A binder at this site has to cover hydrophobic side chains on neighbouring helices while accommodating the polar and charged groups around them. Burying the former is usually favourable, but burying the latter without a partner carries a cost. The target is a PIN domain-containing protein from Halobacteriales, possibly just one domain of it, and the binder is a nanobody, numbered sequentially along its chain. All structures here are predictions, and every outcome is computed from them rather than measured.

Target sequence: MNCLDSSFLIDYLNGRSAAQTFLDDHPTEAFYTPSLVLFELYDGLVEHTDRMLDEFDDSLDWVTPMPFTAASSREAIKIKQELKANGTPVNLKDVFIAGTVREVGGTIVTRDGHFEHIEGLPVENY

Starting nanobody: QVQLVESGGGLVQAGGSLRLSCAASGSDFNIIIMGWYRQAPGKQRELVAAIVLSIGTEYADSVKGRFTLSRDNAKNTVYLQMNSLKPEDTAVYYCNVKSDGDYWGQGTQVTVSS

Computed backbone of the complex, before any changes:
């Protein structure tokens, strides 16, 4: 289950070739993104016109949003405890995203190092 | 963290041209918006132009047709070509990048003499 994070979606929407190459290498797969990733991107766009939000949504009509649920929340709190136990600084946004993905057994597709410290969460670079 | 390097400001006669540039650098940053704001003495900072992902470009009404914003994605650099400059374009121009936060350049003075 390929779960796209903010870095991937931004690279794709900026026309960067690494993101397109990844999609070309996976032509029959379904792609997902945590709803908190969408919130991050909407938060960056909200000060501009509604046309930009509509075009953003249209550009990602091939991506299925993943909800943040009670189960996601329980998984996120486990991740937070694991990071505290090993002394890793806690970023709540990353914890919520990782909780959403790890709870369903998904893989995060990213170029960022933010998820490397989270055990039991597969990370695919592109 | 994002670091911004601005260049290209200066003094120019009315009707002249200037080109501003702003290069963004940093590790693991994700640029959503790159653009320019300006602030004249005694006025509020106002949007001049912004590129939003590859979705579109916005311009202030006062600069449409005279200013062109472009981006070199490989260099994370945005350029503002300012043509047909007027004395009312005199301001400090600030590069703005929105990513994981909201980042501002140090500002570059543009002065248009009549």
């Amino acid at each position: 289950m390929n779960c796209l994070d903010s870095s991937f979606l931004i690279d794709y929407l900026n026309g960067r070739s690494a993101a397109q190459t990844f999609l070309d290498d996976h032509p029959t797969e379904a792609f997902y993104t945590p709803s908190l990733v969408l919130f991050e991107l909407y938060d960056g766009l909200v000060e501009h016109t509604d046309r930009m939000l509509d075009e953003f949504d249209d550009s990602l009509d091939w991506v299925t949003p993943m909800p943040f649920t009670a189960a996601s929340s329980r998984e996120a709190i486990k991740i937070k405890q694991e990071l505290k136990a090993n002394g890793t600084p806690v970023n709540l946004k990353d914890v919520f995203i990782a909780g959403t993905v790890r709870e369903v057994g998904g893989t995060i597709v990213t170029r960022d190092g933010h998820f490397e410290h989270i055990e039991g969460l597969p990370v695919e670079n592109y | 963290q994002v670091q911004l390097v601005e260049s290209g400001g200066g003094l120019v006669q009315a009707g002249g041209s200037l080109r501003l540039s702003c290069a963004a650098s940093g590790s693991d940053f994700n640029i959503i918006i790159m653009g320019w704001y300006r602030q004249a003495p005694g006025k509020q900072r106002e949007l001049v132009a912004a590129i939003v992902l590859s979705i579109g470009t916005e311009y202030a009404d006062s600069v449409k047709g005279r200013f062109t914003l472009s981006r070199d994605n490989a260099k994370n650099t945005v350029y503002l070509q300012m043509n047909s400059l007027k004395p009312e374009d005199t301001a400090v121009y600030y590069c703005n990048v929105k990513s994981d936060g909201d980042y501002w350049g140090q500002g570059t003075q543009v002065t248009v003499s009549s």

Initially, the binder's CDR1 lies against target Ser7, Ile10, Gly44 and His48, and its CDR2 against target Leu13, Asn14, Met52 and Phe56. Binder framework residues Arg71, Asn73 and Asn76 hydrogen-bond to target Asn14 or Arg16. Each mutant is compared with the parent sequence, the best design up to that point.

## I55L

I55L, in CDR2, is predicted to be beneficial and is carried forward. The binder's isoleucine touches target Met52, Glu55 and Phe56, and leucine keeps only the last two. The contacts do not explain the gain, though moving the branch away from the backbone may ease the fit against this helix.

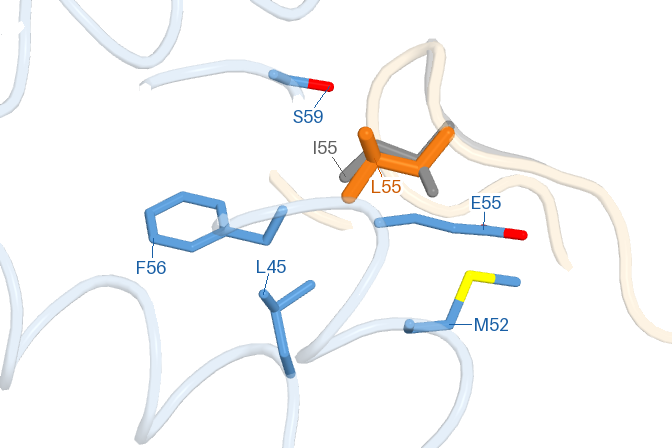
Binder replacement I55L near target Met52, Glu55 and Phe56, with the old side chain gray, the new one orange and target residues blue. Dashes in these pictures mark polar contacts in a single prediction; only those that persist from model to model count as bonds in the text.

## L53A

With L53A in CDR2, the mutant ranks much lower. Alanine still touches target Leu13, as leucine does, and small contact changes elsewhere run in both directions. A plausible cause is that a lone methyl group underfills this hydrophobic spot.

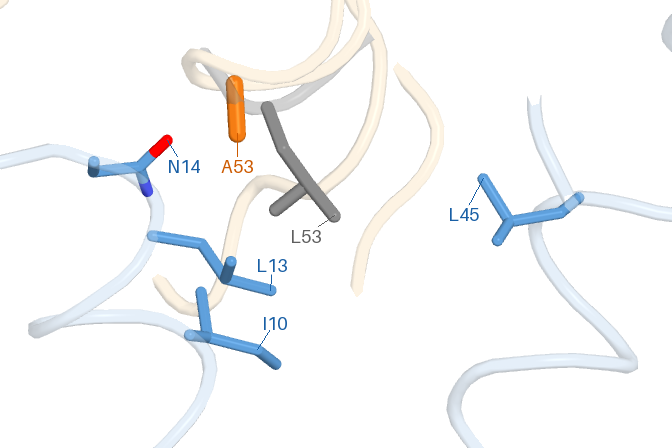
Binder replacement L53A beside target Ile10, Leu13 and Asn14.

## I31Q/E58W

The pair I31Q/E58W is predicted to be strongly deleterious. In the parent, binder Ile31 hydrogen-bonds through its backbone to target Asn14, while binder Glu58 touches target Thr49 and Met52 and forms a salt bridge with target Arg51. Tryptophan cannot supply that charge, but the mutant has no reliable modelled placement, so the cause is uncertain.

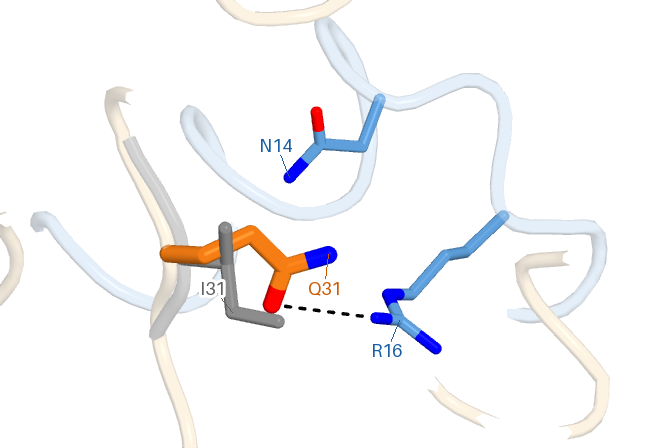
Binder replacement I31Q near target Asn14 and Arg16.

## N30D/V52E/G56Y

N30D/V52E/G56Y ranks far below the parent sequence. Binder Asn30 normally touches target Ser7 and Ile10 and hydrogen-bonds to target Arg111. Binder Val52 rests against target His48 and Met52, and binder Gly56 grazes that methionine. The mutant cannot be placed with confidence. Two new carboxylates near hydrophobic surface could be costly, as could the bulky tyrosine.

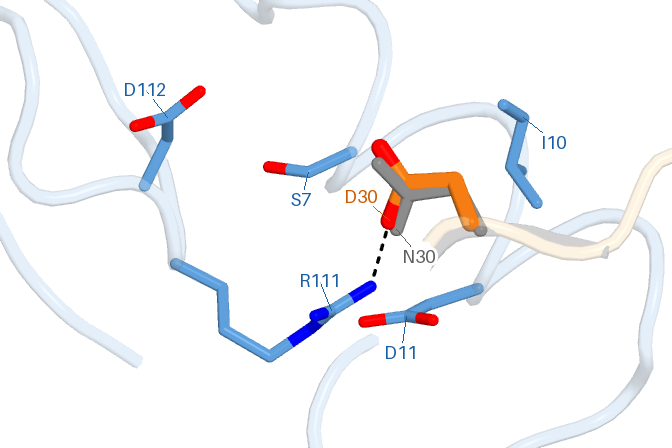
Binder replacement N30D among target Ser7, Ile10, Arg111 and Asp112.

## I33Y/L55T

For I33Y/L55T, the predicted effect is strongly deleterious. The parent sets binder Ile33 against target His48 and binder Leu55 against target Glu55 and Phe56, whereas the mutant's position is too uncertain to assign contacts. Tyrosine may crowd the first site, or the small, polar threonine may cover the second poorly.

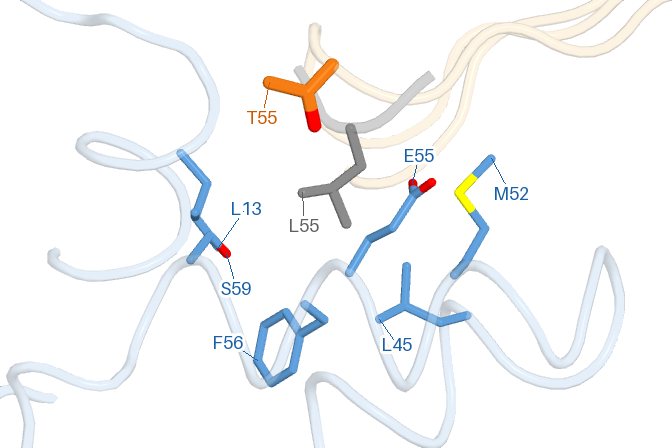
Binder replacement L55T near target Met52, Glu55 and Phe56.

## I32F

The CDR1 replacement I32F ranks lower. Phenylalanine keeps isoleucine's contacts with target Ile10 and Gly44 and adds target Leu41, but binder Asn30 loses touch with target Ser7. The rigid ring may fit between the helices only by disturbing its own loop, so an added contact need not mean a better fit.

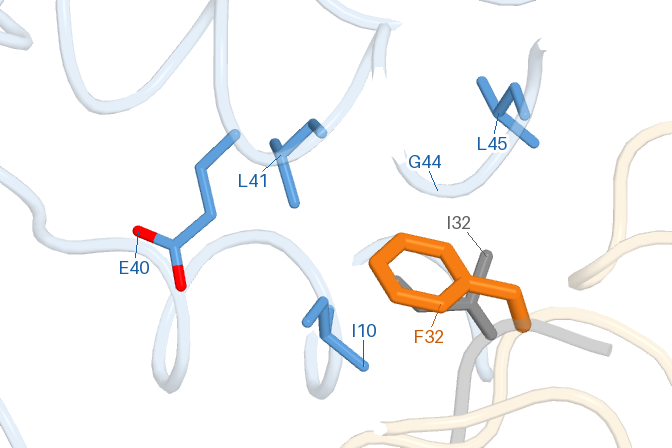
Binder replacement I32F beside target Ile10, Leu41 and Gly44.

## N30G/I32Y/I33A

Together, N30G/I32Y/I33A are predicted to be deleterious. Binder Gly30 only grazes target Ile10, giving up asparagine's contact with target Ser7 and its hydrogen bond to target Arg111. Binder Tyr32 retains target Gly44 but loses Ile10, and binder Ala33 scarcely reaches target His48. Thinner coverage across CDR1 probably matters, though no single replacement can be blamed.

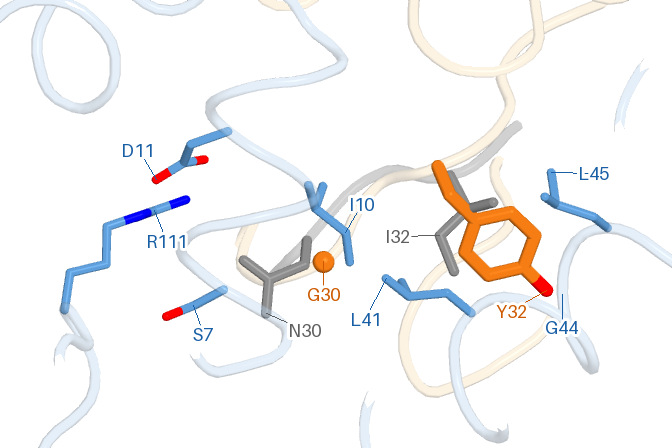
Binder replacements N30G and I32Y near target Ser7, Ile10, Gly44 and Arg111.

## S54I

S54I, in CDR2, leaves the mutant ranked lower. The hydrogen bond between the binder's backbone and that of target Leu13 survives, but serine's side-chain bond to that backbone gives way to a nonpolar contact. Binder Leu55 also loses target Glu55. This suggests that the exposed target backbone prefers a polar partner.

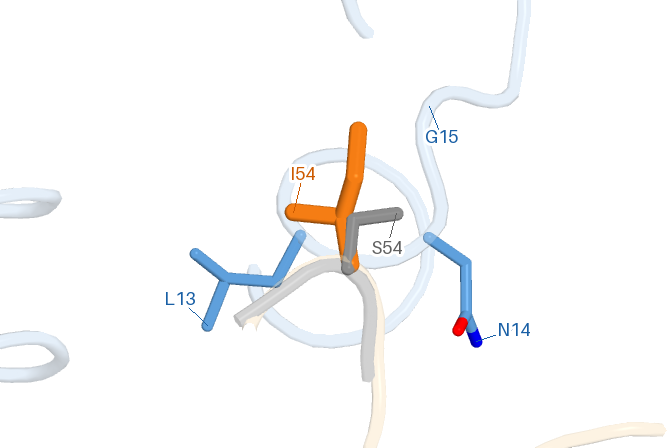
Binder replacement S54I beside target Leu13, Asn14 and Gly15.

## I33L/A50P/V52A

The combination I33L/A50P/V52A is predicted to be deleterious. Binder Leu33 keeps the contact with target His48, and binder Pro50 meets that ring more fully than alanine does. However, binder Ala52 only brushes target Leu45 and Met52, where valine sits firmly against target His48 and Met52. The lost bulk may be responsible, or proline may strain the start of CDR2.

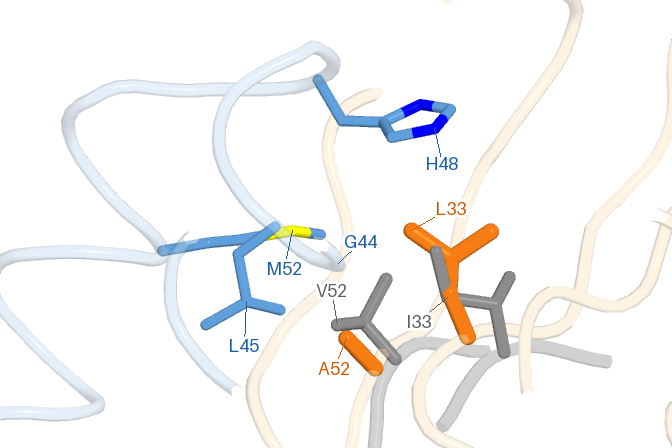
Binder replacements V52A and I33L near target Leu45, His48 and Met52.

## I32M/S54N/K98R

I32M/S54N/K98R ranks higher and becomes the parent sequence. Binder Met32 extends the contacts with target Ile10 and Gly44 to Leu41 and Leu45, perhaps because a flexible chain can settle where a ring fits poorly. Binder Asn54 keeps serine's hydrogen bonds to target Leu13, adds one to the backbone of target Asn14, and lies against both residues.

In CDR3, binder Arg98 retains lysine's salt bridge with target Glu47 and also touches target Gly44, hydrogen-bonding to its backbone. Any of the three replacements could contribute to the gain.

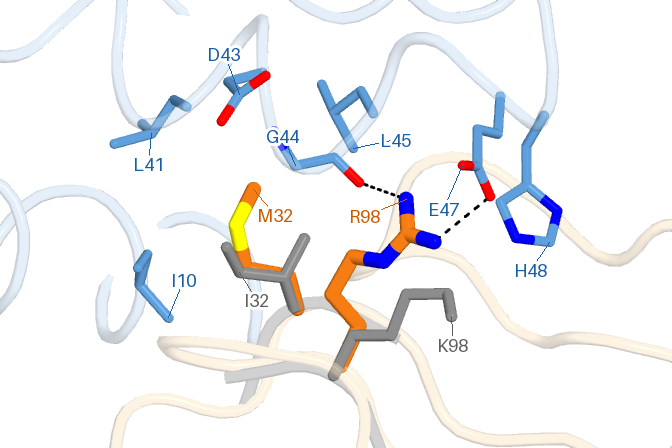
Binder replacements I32M and K98R near target Ile10, Leu41, Gly44, Leu45 and Glu47.

## I33N/G56A

I33N/G56A is predicted to be strongly deleterious. Binder Asn33 trades isoleucine's contact with target His48 for a hydrogen bond to the backbone of target Gly44, and binder Ala56 meets target Met52 more fully than glycine does. Binder Arg98 gains a salt bridge with target Asp43, while binder Asn54 loses its side-chain bond to target Leu13. The new polar contacts may not repay uncovering the histidine, or CDR2 may need glycine's flexibility.

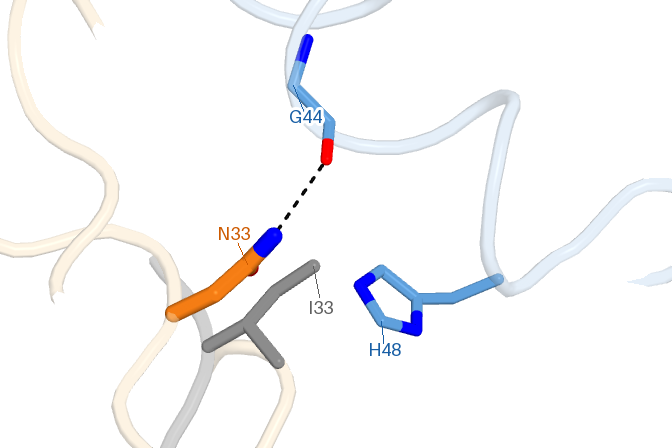
Binder replacement I33N beside target Gly44 and His48.

## F29L/N30M

The CDR1 pair F29L/N30M is predicted to be beneficial, and both replacements are kept. Binder Phe29 only grazes target Arg111, whereas binder Leu29 hydrogen-bonds to it through the backbone. Binder Met30 gives up asparagine's bond to that arginine but still touches target Ser7 and Ile10. The arginine thus keeps a partner while the isoleucine gains a more hydrophobic neighbour, and either feature may help.

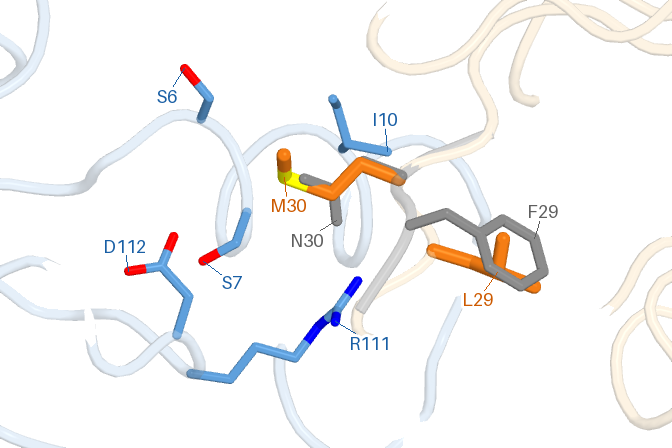
Binder replacements F29L and N30M near target Ser7, Ile10 and Arg111.

## I33V/R98P

The mutant carrying I33V/R98P ranks lower. Binder Val33 still touches target His48, but binder Pro98 makes no lasting target contact, losing arginine's hydrogen bond and close fit at target Gly44. That loss, proline's constraint on CDR3 and valine's smaller size are all possible causes.

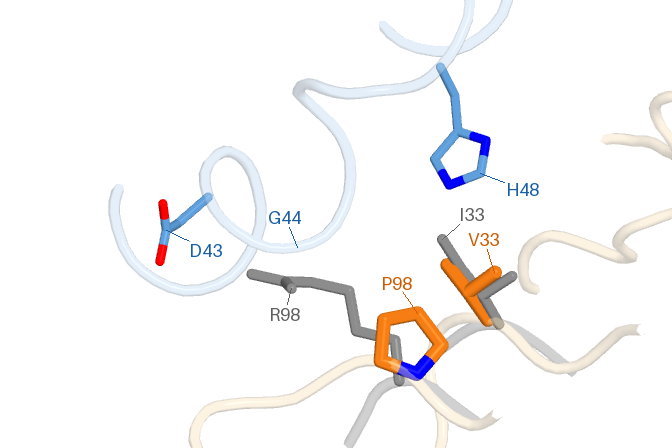
Binder replacements I33V and R98P near target Asp43, Gly44 and His48.

## R98L

R98L is predicted to be neutral, so arginine stays. Leucine loses the hydrogen bond to target Gly44 but still touches that residue and also reaches target His48. Elsewhere, gains include a salt bridge from binder Asp28 to target Arg111. Positive charge at binder position 98 therefore appears dispensable, perhaps because other contacts compensate.

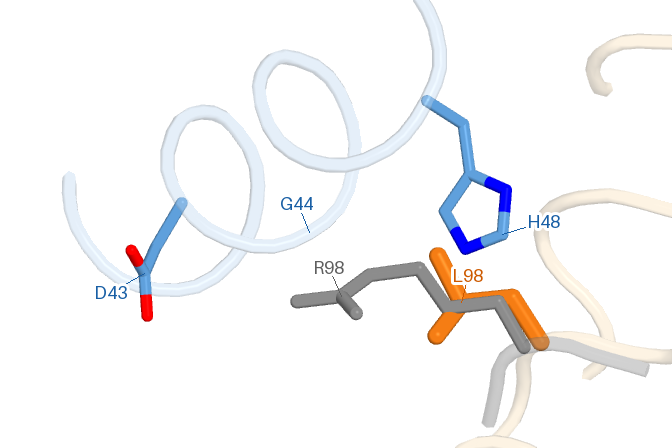
Binder replacement R98L beside target Asp43, Gly44 and His48.

## D28R/N54F

With D28R/N54F, the design ranks much lower. Binder Asp28 only brushes target Arg111, while the new arginine forms a salt bridge with target Asp112 and touches and hydrogen-bonds to target His114. Binder Phe54 keeps the main-chain bond and close contacts but loses asparagine's side-chain bonds to the backbone of target Leu13 and Asn14. The parallel with S54I points toward that loss, although the arginine's effect is not isolated.

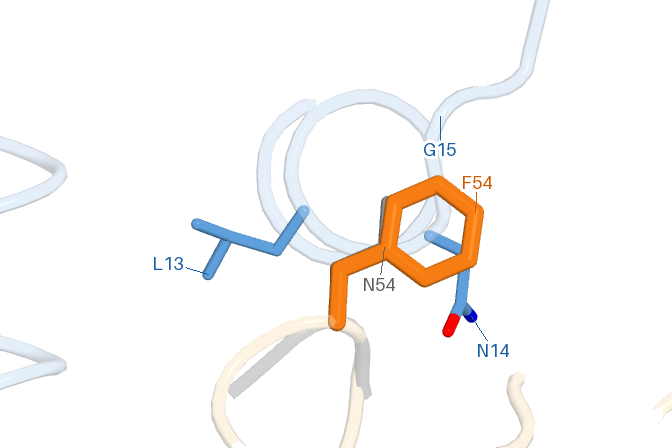
Binder replacement N54F beside target Leu13, Asn14 and Gly15.

## M30V

On its own, M30V is predicted to be deleterious. Both side chains touch target Ser7 and Ile10, so the contacts offer no explanation. Valine is shorter and branches near the backbone, and may follow the helix surface less closely than methionine.

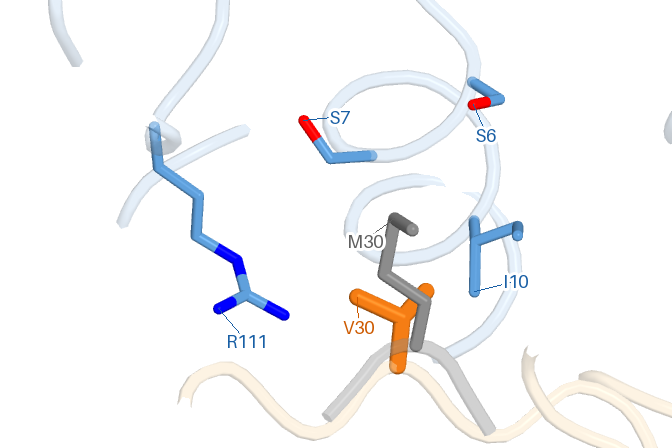
Binder replacement M30V near target Ser7, Ile10 and Arg111.

## L29I/L53V

L29I/L53V ranks far lower than the parent sequence. Binder Ile29 keeps the backbone bond to target Arg111, binder Val53 keeps target Leu13 and adds Asn14, and binder Met30 gains target Ser6. These contacts do not account for the drop. As with L53A, a shorter side chain may underfill position 53, though the extra branching near the backbone could also distort either loop.

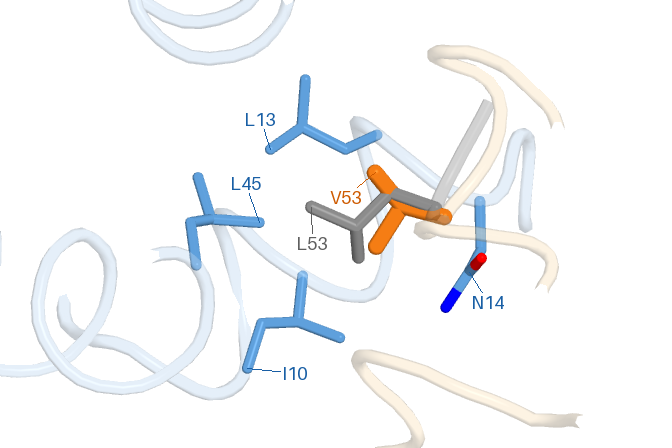
Binder replacement L53V near target Ile10, Leu13 and Asn14.

## What the predictions favor

The best design carries F29L/N30M/I32M/S54N/I55L/K98R. It ranks far higher than the starting nanobody, and its interface is predicted with confidence.

Final nanobody: QVQLVESGGGLVQAGGSLRLSCAASGSDLMIMIMGWYRQAPGKQRELVAAIVLNLGTEYADSVKGRFTLSRDNAKNTVYLQMNSLKPEDTAVYYCNVRSDGDYWGQGTQVTVSS

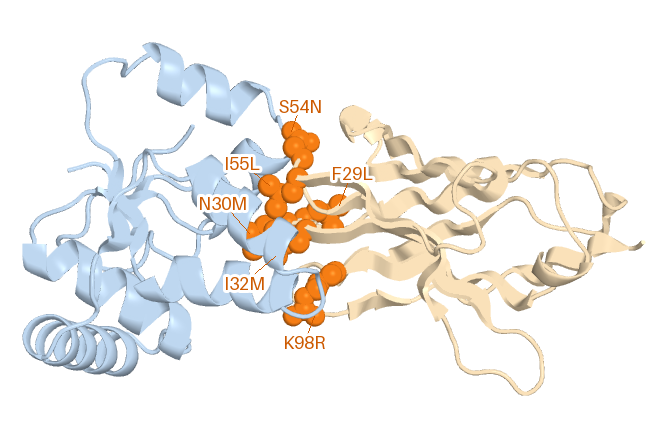
The final complex, with the target pale blue, the binder pale orange and side chains that differ from the start as orange spheres.

The predictions favor aliphatic side chains of well-matched length over the target's helices. In CDR1, these are binder Met30 against target Ser7 and Ile10, binder Met32 among target Ile10, Leu41, Gly44 and Leu45, and binder Ile33 against target His48. In CDR2, they are binder Val52 against target His48 and Met52, binder Leu53 against target Leu13, and binder Leu55 against target Glu55 and Phe56. Support for positions 33 and 52 comes only from combined mutants.

At the polar rim, the predictions favor a small hydrogen-bond donor such as asparagine at binder position 54, facing the backbone of target Leu13 and Asn14. The best design also has backbone bonds from binder Leu29 to target Arg111 and from binder Ile31 to target Asn14, and it retains the framework bonds to target Asn14 and Arg16. Binder position 98 accepts arginine or leucine against target Gly44.

The clearest things to avoid in the binder are shortening Leu53, shortening Met30 to valine, an aromatic ring at position 32 and a hydrophobic side chain at position 54. New salt bridges are a poor guide on their own, since mutants that gain them can still rank far lower.